Designing a minibinder against a DinB-like protein

The target is a DinB-like domain-containing protein from Pseudomonadota.

Target sequence: MSELKLVTSLFNQQVVYTLDFLASLTTEDWKFISSPWDSFLFHGQARNVSIADIVKHVMTLEHSIIHVIKSLKSGSVVSLEGDKSLCKGLVDCDEIVPFYSSVHKENLKCISSFNQQDLDKTFTFINQTYTGSGLLWMTTGHHAMHFGHLRSIRLPGSNKS

Starting binder: QNYTLEETARRLFRAYFYIFYLSHYPVEDLPEEDRERLEESKRIAKEAIAFFKKRGTHFPTNL

Here is the predicted structure of the unmutated complex.
Amino acid sequence: MSELKLVTSLFNQQVVYTLDFLASLTTEDWKFISSPWDSFLFHGQARNVSIADIVKHVMTLEHSIIHVIKSLKSGSVVSLEGDKSLCKGLVDCDEIVPFYSSVHKENLKCISSFNQQDLDKTFTFINQTYTGSGLLWMTTGHHAMHFGHLRSIRLPGSNKS
Amino acid sequence: QNYTLEETARRLFRAYFYIFYLSHYPVEDLPEEDRERLEESKRIAKEAIAFFKKRGTHFPTNL
């Protein structure tokens, strides 16, 4: 199995796990808002976090990384800052899951157009060198990280100060 | 230990899951079993990242 096929398969598997988990959630789960998390920061500050906040963050980064690789393929200027407008207007839990499913399907189409040359390409951003393969593996890893957050957000914590 | 690319990736993702699953708690408040799992997960993640680096995979370092 090629590296591209492997990373694509594991990426899809991870997102399917997330979508299946989200589909199992009740309206109460979606309404839940956690205490501030030190490990999940908005603008460098811990804040109250919902399941929707985590999902929007994950799909925004997923979309941004895939499109950075696409831009490398076409020779365009690249940025890792992401598309802040992707999730604009998403409020309802009934909208978020189908929307993410759609975004993910589109990302898979984009990845299917990649080849080994795209994975081997490098670029430098903020004094760091990245490869296309590194971005794809990191997208999946980042998703696994936040799946941990999603599964623990409702658990009682021992976060007494 | 000679892990394949797939085995290494799955070990890394499992480790990332546990690290972030347990991140809701201060480390000093974790039960001993969870603290041990956290430390093992950190070790596994470091090993997996080193494996990827040897293969020429360059991750963003600012996660």

All structures and outcomes here are predicted by computer, and none comes from an experiment.

1. Do p.Leu5Thr and p.His58Asn together make the binder less effective? Yes, it is predicted to bind less well than the starting design, which remains the reference, the best design so far. In the binder's first helix, Leu5 rests against the target's Glu3, Leu6 and Trp137, while the smaller threonine reaches only Leu6. In a binder loop, Asn58 keeps contact with target Tyr130 and hydrogen-bonds to the Thr129 backbone, but gives up the histidine's hydrogen bonds with Thr131. Either loss could be responsible.

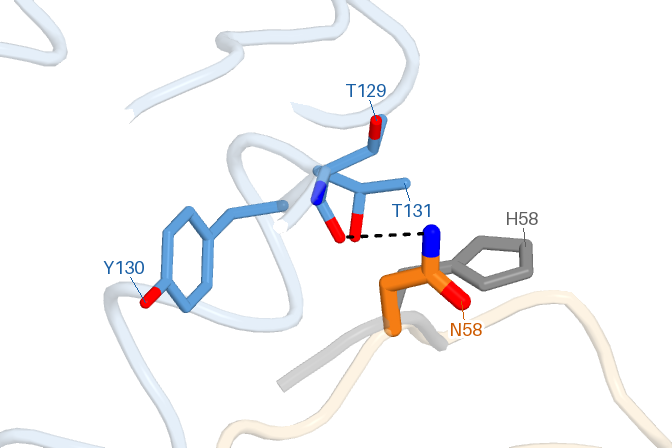
The p.His58Asn site beside target Thr129, Tyr130 and Thr131, with the old side chain gray, the new one orange and target residues blue. Dashes in these pictures mark polar contacts in a single prediction; only those that persist from model to model count as bonds in the text.

2. Do p.Phe17Glu and p.Phe52Ile strengthen binding? No, predicted binding gets much weaker. The binder's Phe17, in the first helix, lies across target Phe147, Gly148 and Arg151. Glutamate forms a salt bridge with Arg151 but leaves Gly148, and hydrogen bonds from the binder's Tyr21 and Ser23 disappear. In the second helix, Ile52 still touches target Trp137. The new charge pair seems not to repay the loss of two aromatic rings.

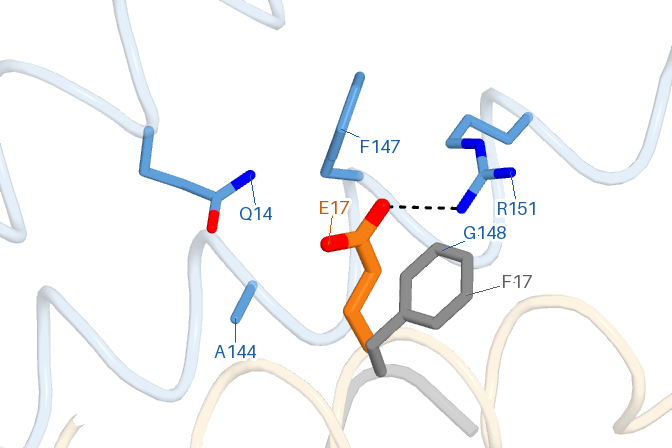
The p.Phe17Glu site with target Phe147, Gly148 and Arg151.

3. I need a binder at least as good as the reference. Does the mutant with p.Arg10Trp and p.Arg55Leu clear that bar? No, it is predicted to fall far short. Tryptophan in the first helix lies against target Leu10 and Gln13, but without the arginine's hydrogen bond to Gln13. In the second helix, Leu55 cannot keep the salt bridge to target Glu3 and finds no lasting partner. Trading both polar links for hydrophobic side chains may explain the drop.

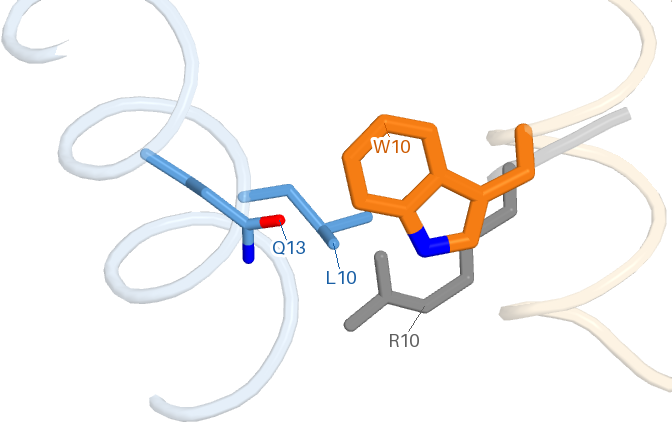
The p.Arg10Trp site with target Leu10 and Gln13.

4. In what direction, if any, do p.Tyr16Phe and p.His24Arg move binding? Upward, by prediction, and this mutant becomes the reference. Phe16, in the first helix, keeps the tyrosine's contacts with target Gly141 and Met145 and adds Ala144, a nonpolar patch that plausibly suits a ring without a hydroxyl. Arg24, in the following loop, leans on target Trp37 as histidine does. The binder's Thr57 also gains target Gly134 and Trp137. Neither mutation can be credited alone.

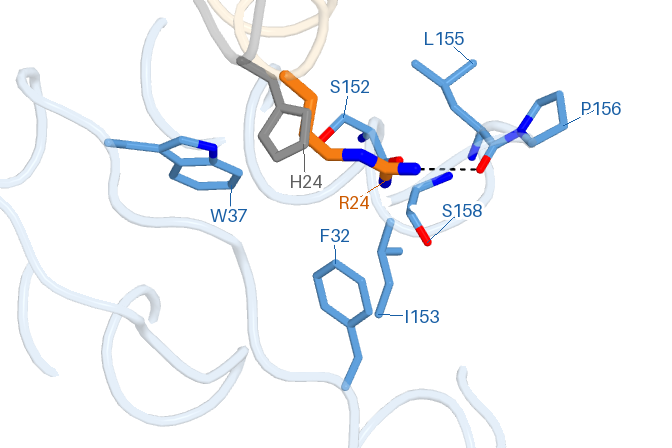
The p.His24Arg site with target Trp37, Ser152 and Ser158.

5. Do p.Leu5Lys and p.His58Trp make the binder less effective? Yes, the prediction is for weaker binding. Lys5 keeps target Leu6 and Trp137 and forms a salt bridge with Glu3, but the binder's Arg55 loses its own bridge to that glutamate, so the charge pair may merely change hands. Trp58 touches target Gln128 without the hydrogen bonds that histidine makes in this reference to Gln128 and the Thr129 backbone.

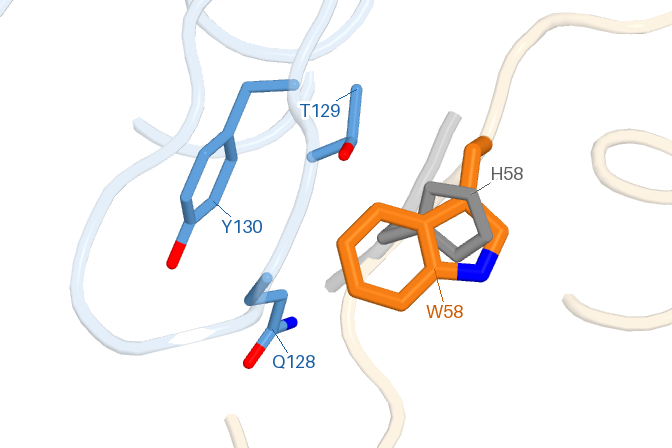
The p.His58Trp site with target Gln128, Thr129 and Tyr130, the old binder overlaid on the new pose.

6. Do p.Phe13Leu and p.Arg24Lys strengthen binding? No, predicted binding stays about the same, and the reference is kept. The binder's Phe13, in the first helix, covers target Trp137, Thr140, Gly141 and Ala144. Leucine retains Thr140 and Ala144 and touches Leu10, so a hydrophobic side chain without a ring appears adequate. Lys24 preserves both the positive charge and the contact with target Trp37.

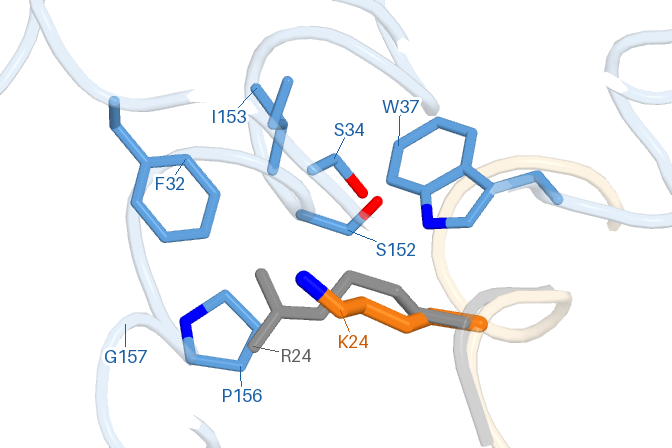
The p.Arg24Lys site with target Trp37, Ser152 and Pro156.

7. Is the mutant with p.Phe13His and p.Arg24Leu at least as good as the reference? No, it is predicted to be far worse, and it has no reliable bound arrangement from which to read contacts. Histidine brings polar nitrogens to the largely nonpolar site around target Trp137 and Ala144, while leucine removes the positive charge beside target Trp37. Either change might be the cause.

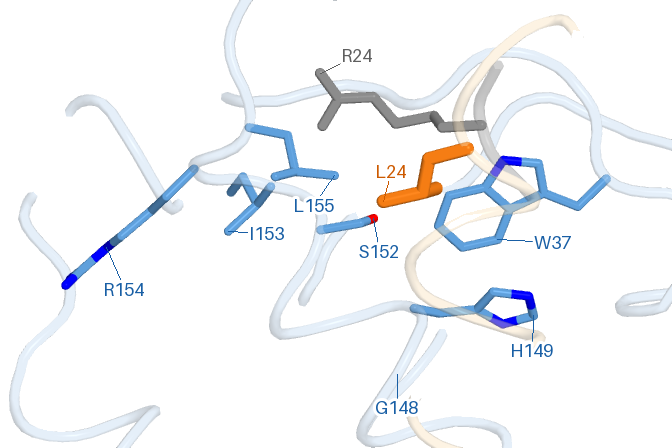
The p.Arg24Leu site near target Trp37 and Ser152, the mutant overlaid on the reference's pose.

8. Which way, if at all, do p.Phe16Arg and p.Arg55Asn move binding? Downward, in the prediction. Arg16 hydrogen-bonds to the backbone of target Gly141 but abandons Ala144 and Met145, suggesting that a charged side chain covers this patch poorly. Asn55 loses the salt bridge to target Glu3 and makes no stable contact in its place.

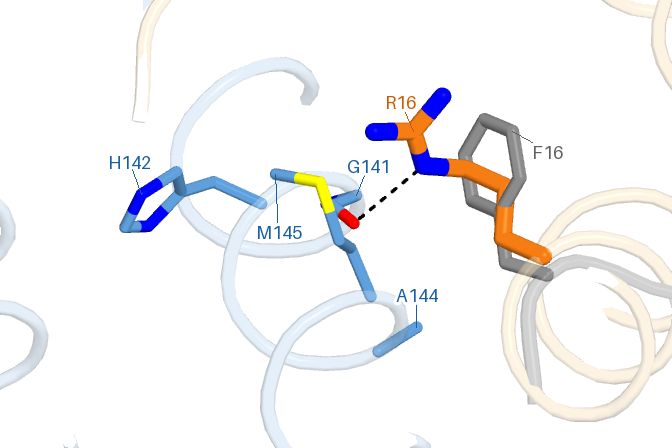
The p.Phe16Arg site with target Gly141, Ala144 and Met145.

9. Do p.Thr57Ile and p.His58Tyr make the binder less effective? No, it is predicted to be more effective, and both mutations pass into a new reference. In the loop after the second helix, Ile57 lets go of target Gly134 but keeps Trp137, a natural partner for a hydrophobic side chain. Tyr58 gives up the hydrogen bond to the target's Thr129 backbone, keeps the one to Gln128 and adds contact with Tyr130. Combining ring packing with a hydrogen bond may suit this strand. The binder's Arg24 also gains a hydrogen bond to the backbone of target Ser158.

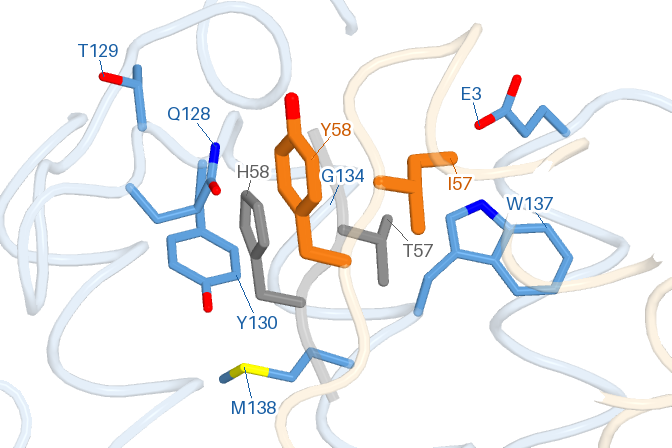
The p.Thr57Ile and p.His58Tyr sites with target Gln128, Tyr130, Gly134 and Trp137.

10. Do p.Phe17Tyr and p.Tyr58Leu strengthen binding? No, it is predicted to weaken. Tyr17 touches the same target residues as phenylalanine: Phe147, Gly148 and Arg151. Leu58 shifts to target Thr129, Tyr130 and Thr131, bonding to Thr131 through its backbone but leaving Gln128, and the binder's Arg24 parts from target Ser158. The larger rearrangement is at position 58, though the added hydroxyl at 17 may also matter.

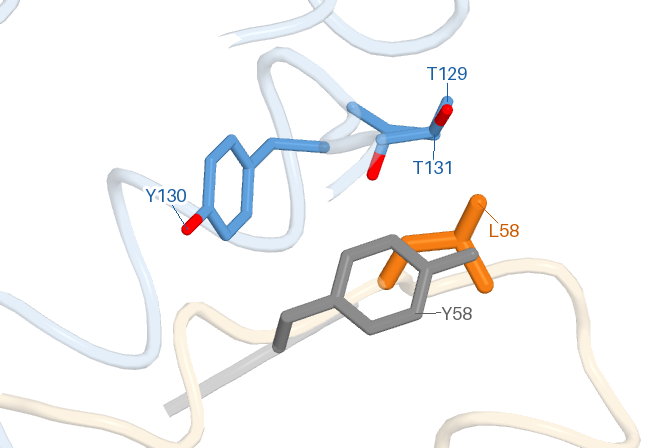
The p.Tyr58Leu site with target Thr129, Tyr130 and Thr131, the old binder overlaid on the new pose.

11. Does the mutant with p.Tyr21Leu and p.Tyr25Phe meet the standard of the reference? Yes, it roughly matches it in predicted binding, without replacing it. Leu21, in the first helix, keeps the tyrosine's contacts with target Gly148, Arg151, Ser152 and Leu155. In the adjoining loop, Phe25 touches target Leu155 instead of Gly157. Neither hydroxyl appears essential.

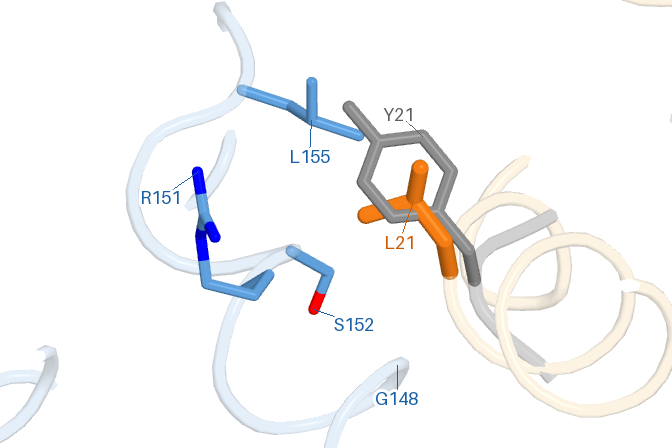
The p.Tyr21Leu site with target Gly148, Arg151, Ser152 and Leu155.

12. In what direction, if any, do p.Leu5Tyr and p.Phe13Ala move binding? Sharply downward, by prediction, with no dependable placement on the target. Alanine is probably too small to fill the space that Phe13 occupies among target Leu10, Trp137, Thr140, Gly141 and Ala144. Tyrosine may also fit badly where Leu5 meets target Leu6 and Trp137.

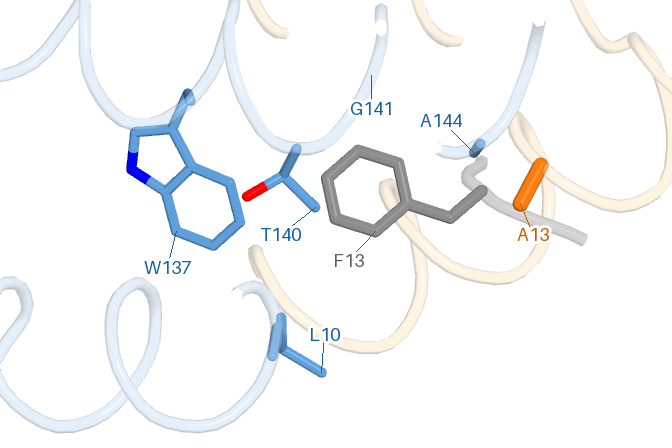
The p.Phe13Ala site with target Leu10, Trp137, Thr140, Gly141 and Ala144.

13. Do p.Ser23Met and p.Pro60Ile make the binder less effective? No, it is predicted to be about equally effective, and the reference stays. In the first helix, Met23 swaps the serine's hydrogen bonds with target Trp37 and Ser39 for simple contact with Ser39. In the final loop, Ile60 adds target Phe125 and Tyr130 to the proline's contact with Met138, while the binder's Tyr58 loses its hydrogen bond to target Gln128. Extra packing may offset the lost bonds.

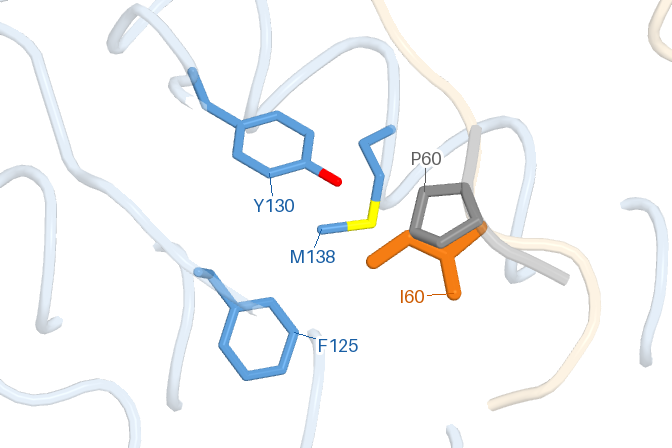
The p.Pro60Ile site with target Phe125, Tyr130 and Met138.

14. Do p.Arg10Tyr and p.Phe59Glu strengthen binding? No, predicted binding is much weaker, and the modelled complex is too uncertain to give contacts. In the reference, the binder's loop residue Phe59 sits on target Trp137, Met138 and Gly141, a nonpolar surface likely to disfavor glutamate. The mutant also gives up the arginine that touches target Leu10 and hydrogen-bonds to Gln13.

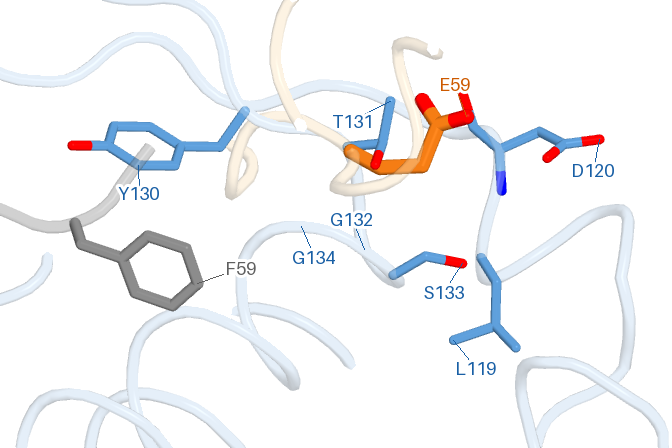
The p.Phe59Glu site near target Tyr130, Thr131 and Gly134, the mutant overlaid on the reference's pose.

15. Does the mutant with p.Leu5Asp and p.Phe16Thr reach the level of the reference? No, it is predicted to fall far below, again without a trustworthy bound position. Aspartate would put a negative charge near target Glu3 and remove the leucine's packing on Leu6 and Trp137. Threonine is probably too short to cover target Gly141, Ala144 and Met145 as Phe16 does.

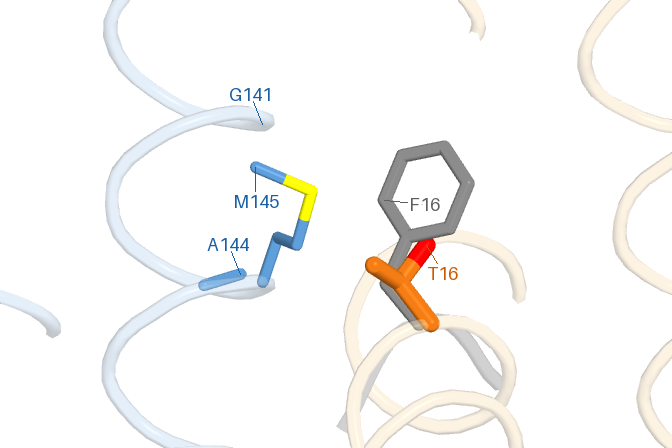
The p.Phe16Thr site with target Gly141, Ala144 and Met145.

16. Which way, if at all, do p.Phe17Gln and p.Gly56Arg move binding? Neither way: predicted binding stays put, as does the reference. Gln17 leaves target Gly148 and Arg151 but keeps Phe147, adds Ala144 and hydrogen-bonds to Gln14. Loop residue Arg56, like the glycine, only grazes the target around Thr129. Position 17 thus seems able to do without a ring, so the drop in mutant 2 may reflect the negative charge or the accompanying p.Phe52Ile.

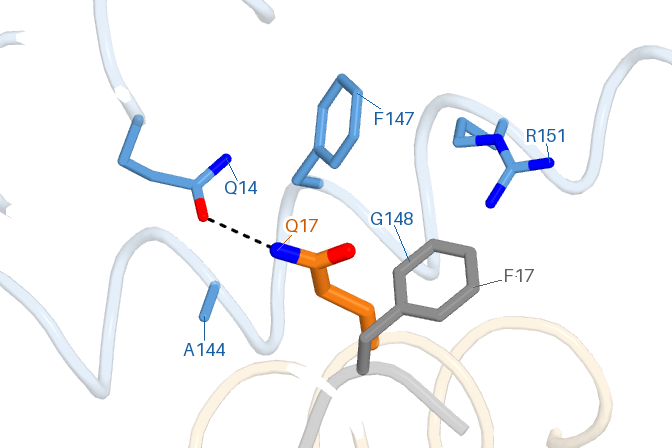
The p.Phe17Gln site with target Gln14, Ala144 and Phe147.

17. Do p.Phe13Met and p.Leu63Val make the binder less effective? No, predicted binding is about equal, and neither mutation is adopted. Met13 keeps target Thr140, Gly141 and Ala144 but loses Leu10 and Trp137. Like leucine, it appears to offer enough hydrophobic bulk. At the binder's C terminus, Val63 trades target Phe125 and Met138 for Leu61, while its backbone still hydrogen-bonds to target His57.

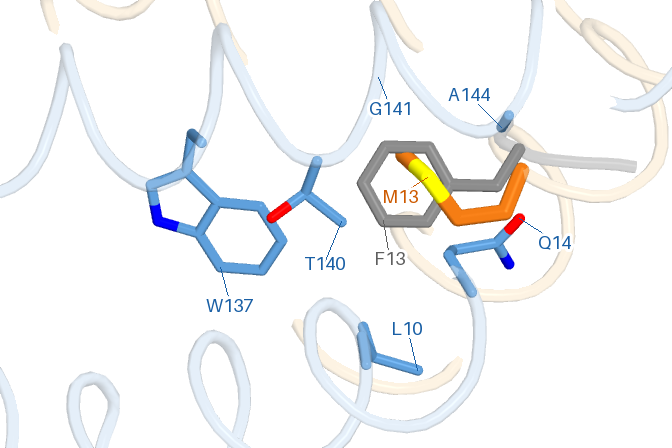
The p.Phe13Met site with target Trp137, Thr140, Gly141 and Ala144.

18. Do p.Glu6Arg and p.Phe59Tyr strengthen binding? No, binding is predicted to get weaker. In the first helix, Arg6 touches target Leu6 as glutamate does, but the binder's nearby Arg10 loses target Leu10 and Gln13, perhaps through repulsion between the arginines. Tyr59 keeps target Trp137 and Met138 and hydrogen-bonds to the Trp137 backbone, yet leaves Gly141. Its hydroxyl may disturb the fit of the ring.

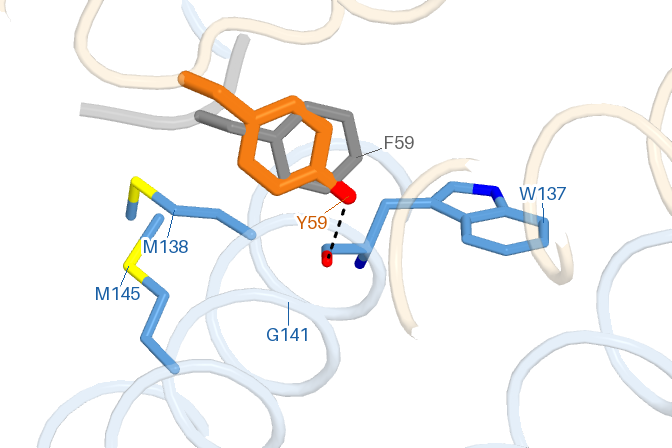
The p.Phe59Tyr site with target Trp137, Met138 and Gly141.

The best design overall is mutant 9, which carries p.Tyr16Phe, p.His24Arg, p.Thr57Ile and p.His58Tyr. It is predicted to bind better than the starting design, through a confidently modelled interface.

Final binder: QNYTLEETARRLFRAFFYIFYLSRYPVEDLPEEDRERLEESKRIAKEAIAFFKKRGIYFPTNL

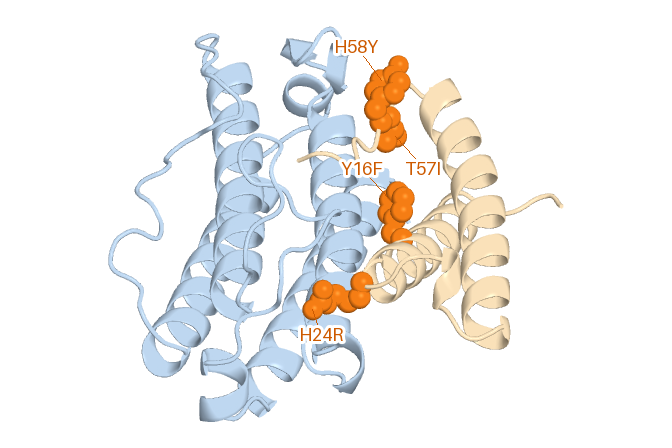
The whole final complex, with the target pale blue, the binder pale orange and the side chains that differ from the start as orange spheres.

What does this target want from a binder? Because the mutations come in pairs, the preferences at each position are inferences. The predictions favor hydrophobic cover of the target helix running from Trp137 to Ser152. On the binder, that means leucine at 5, a sizable nonpolar residue at 13 (phenylalanine, leucine or methionine), and phenylalanine at 16 and 59, with Phe20 and Phe52 also contributing contacts. Position 17 accepts phenylalanine or glutamine, and position 21 tyrosine or leucine.

Around this core, the predictions favor arginine or lysine at binder position 24, beside target Trp37, and Ile57 with Tyr58, against target Trp137, Gln128 and Tyr130. They also favor keeping the binder's Arg10 and Arg55, although mutants 16 and 17 lose the hydrogen bond from Arg10 without evident cost, and the final model lacks the salt bridge from Arg55. Binder positions 23, 25, 56, 60 and 63 appear more tolerant.

The predictions argue against small or polar residues at binder positions 13 and 16, and against acidic ones at 5, 17 and 59. A new salt bridge or hydrogen bond is no guarantee of better predicted binding, especially when it comes at the expense of nonpolar packing.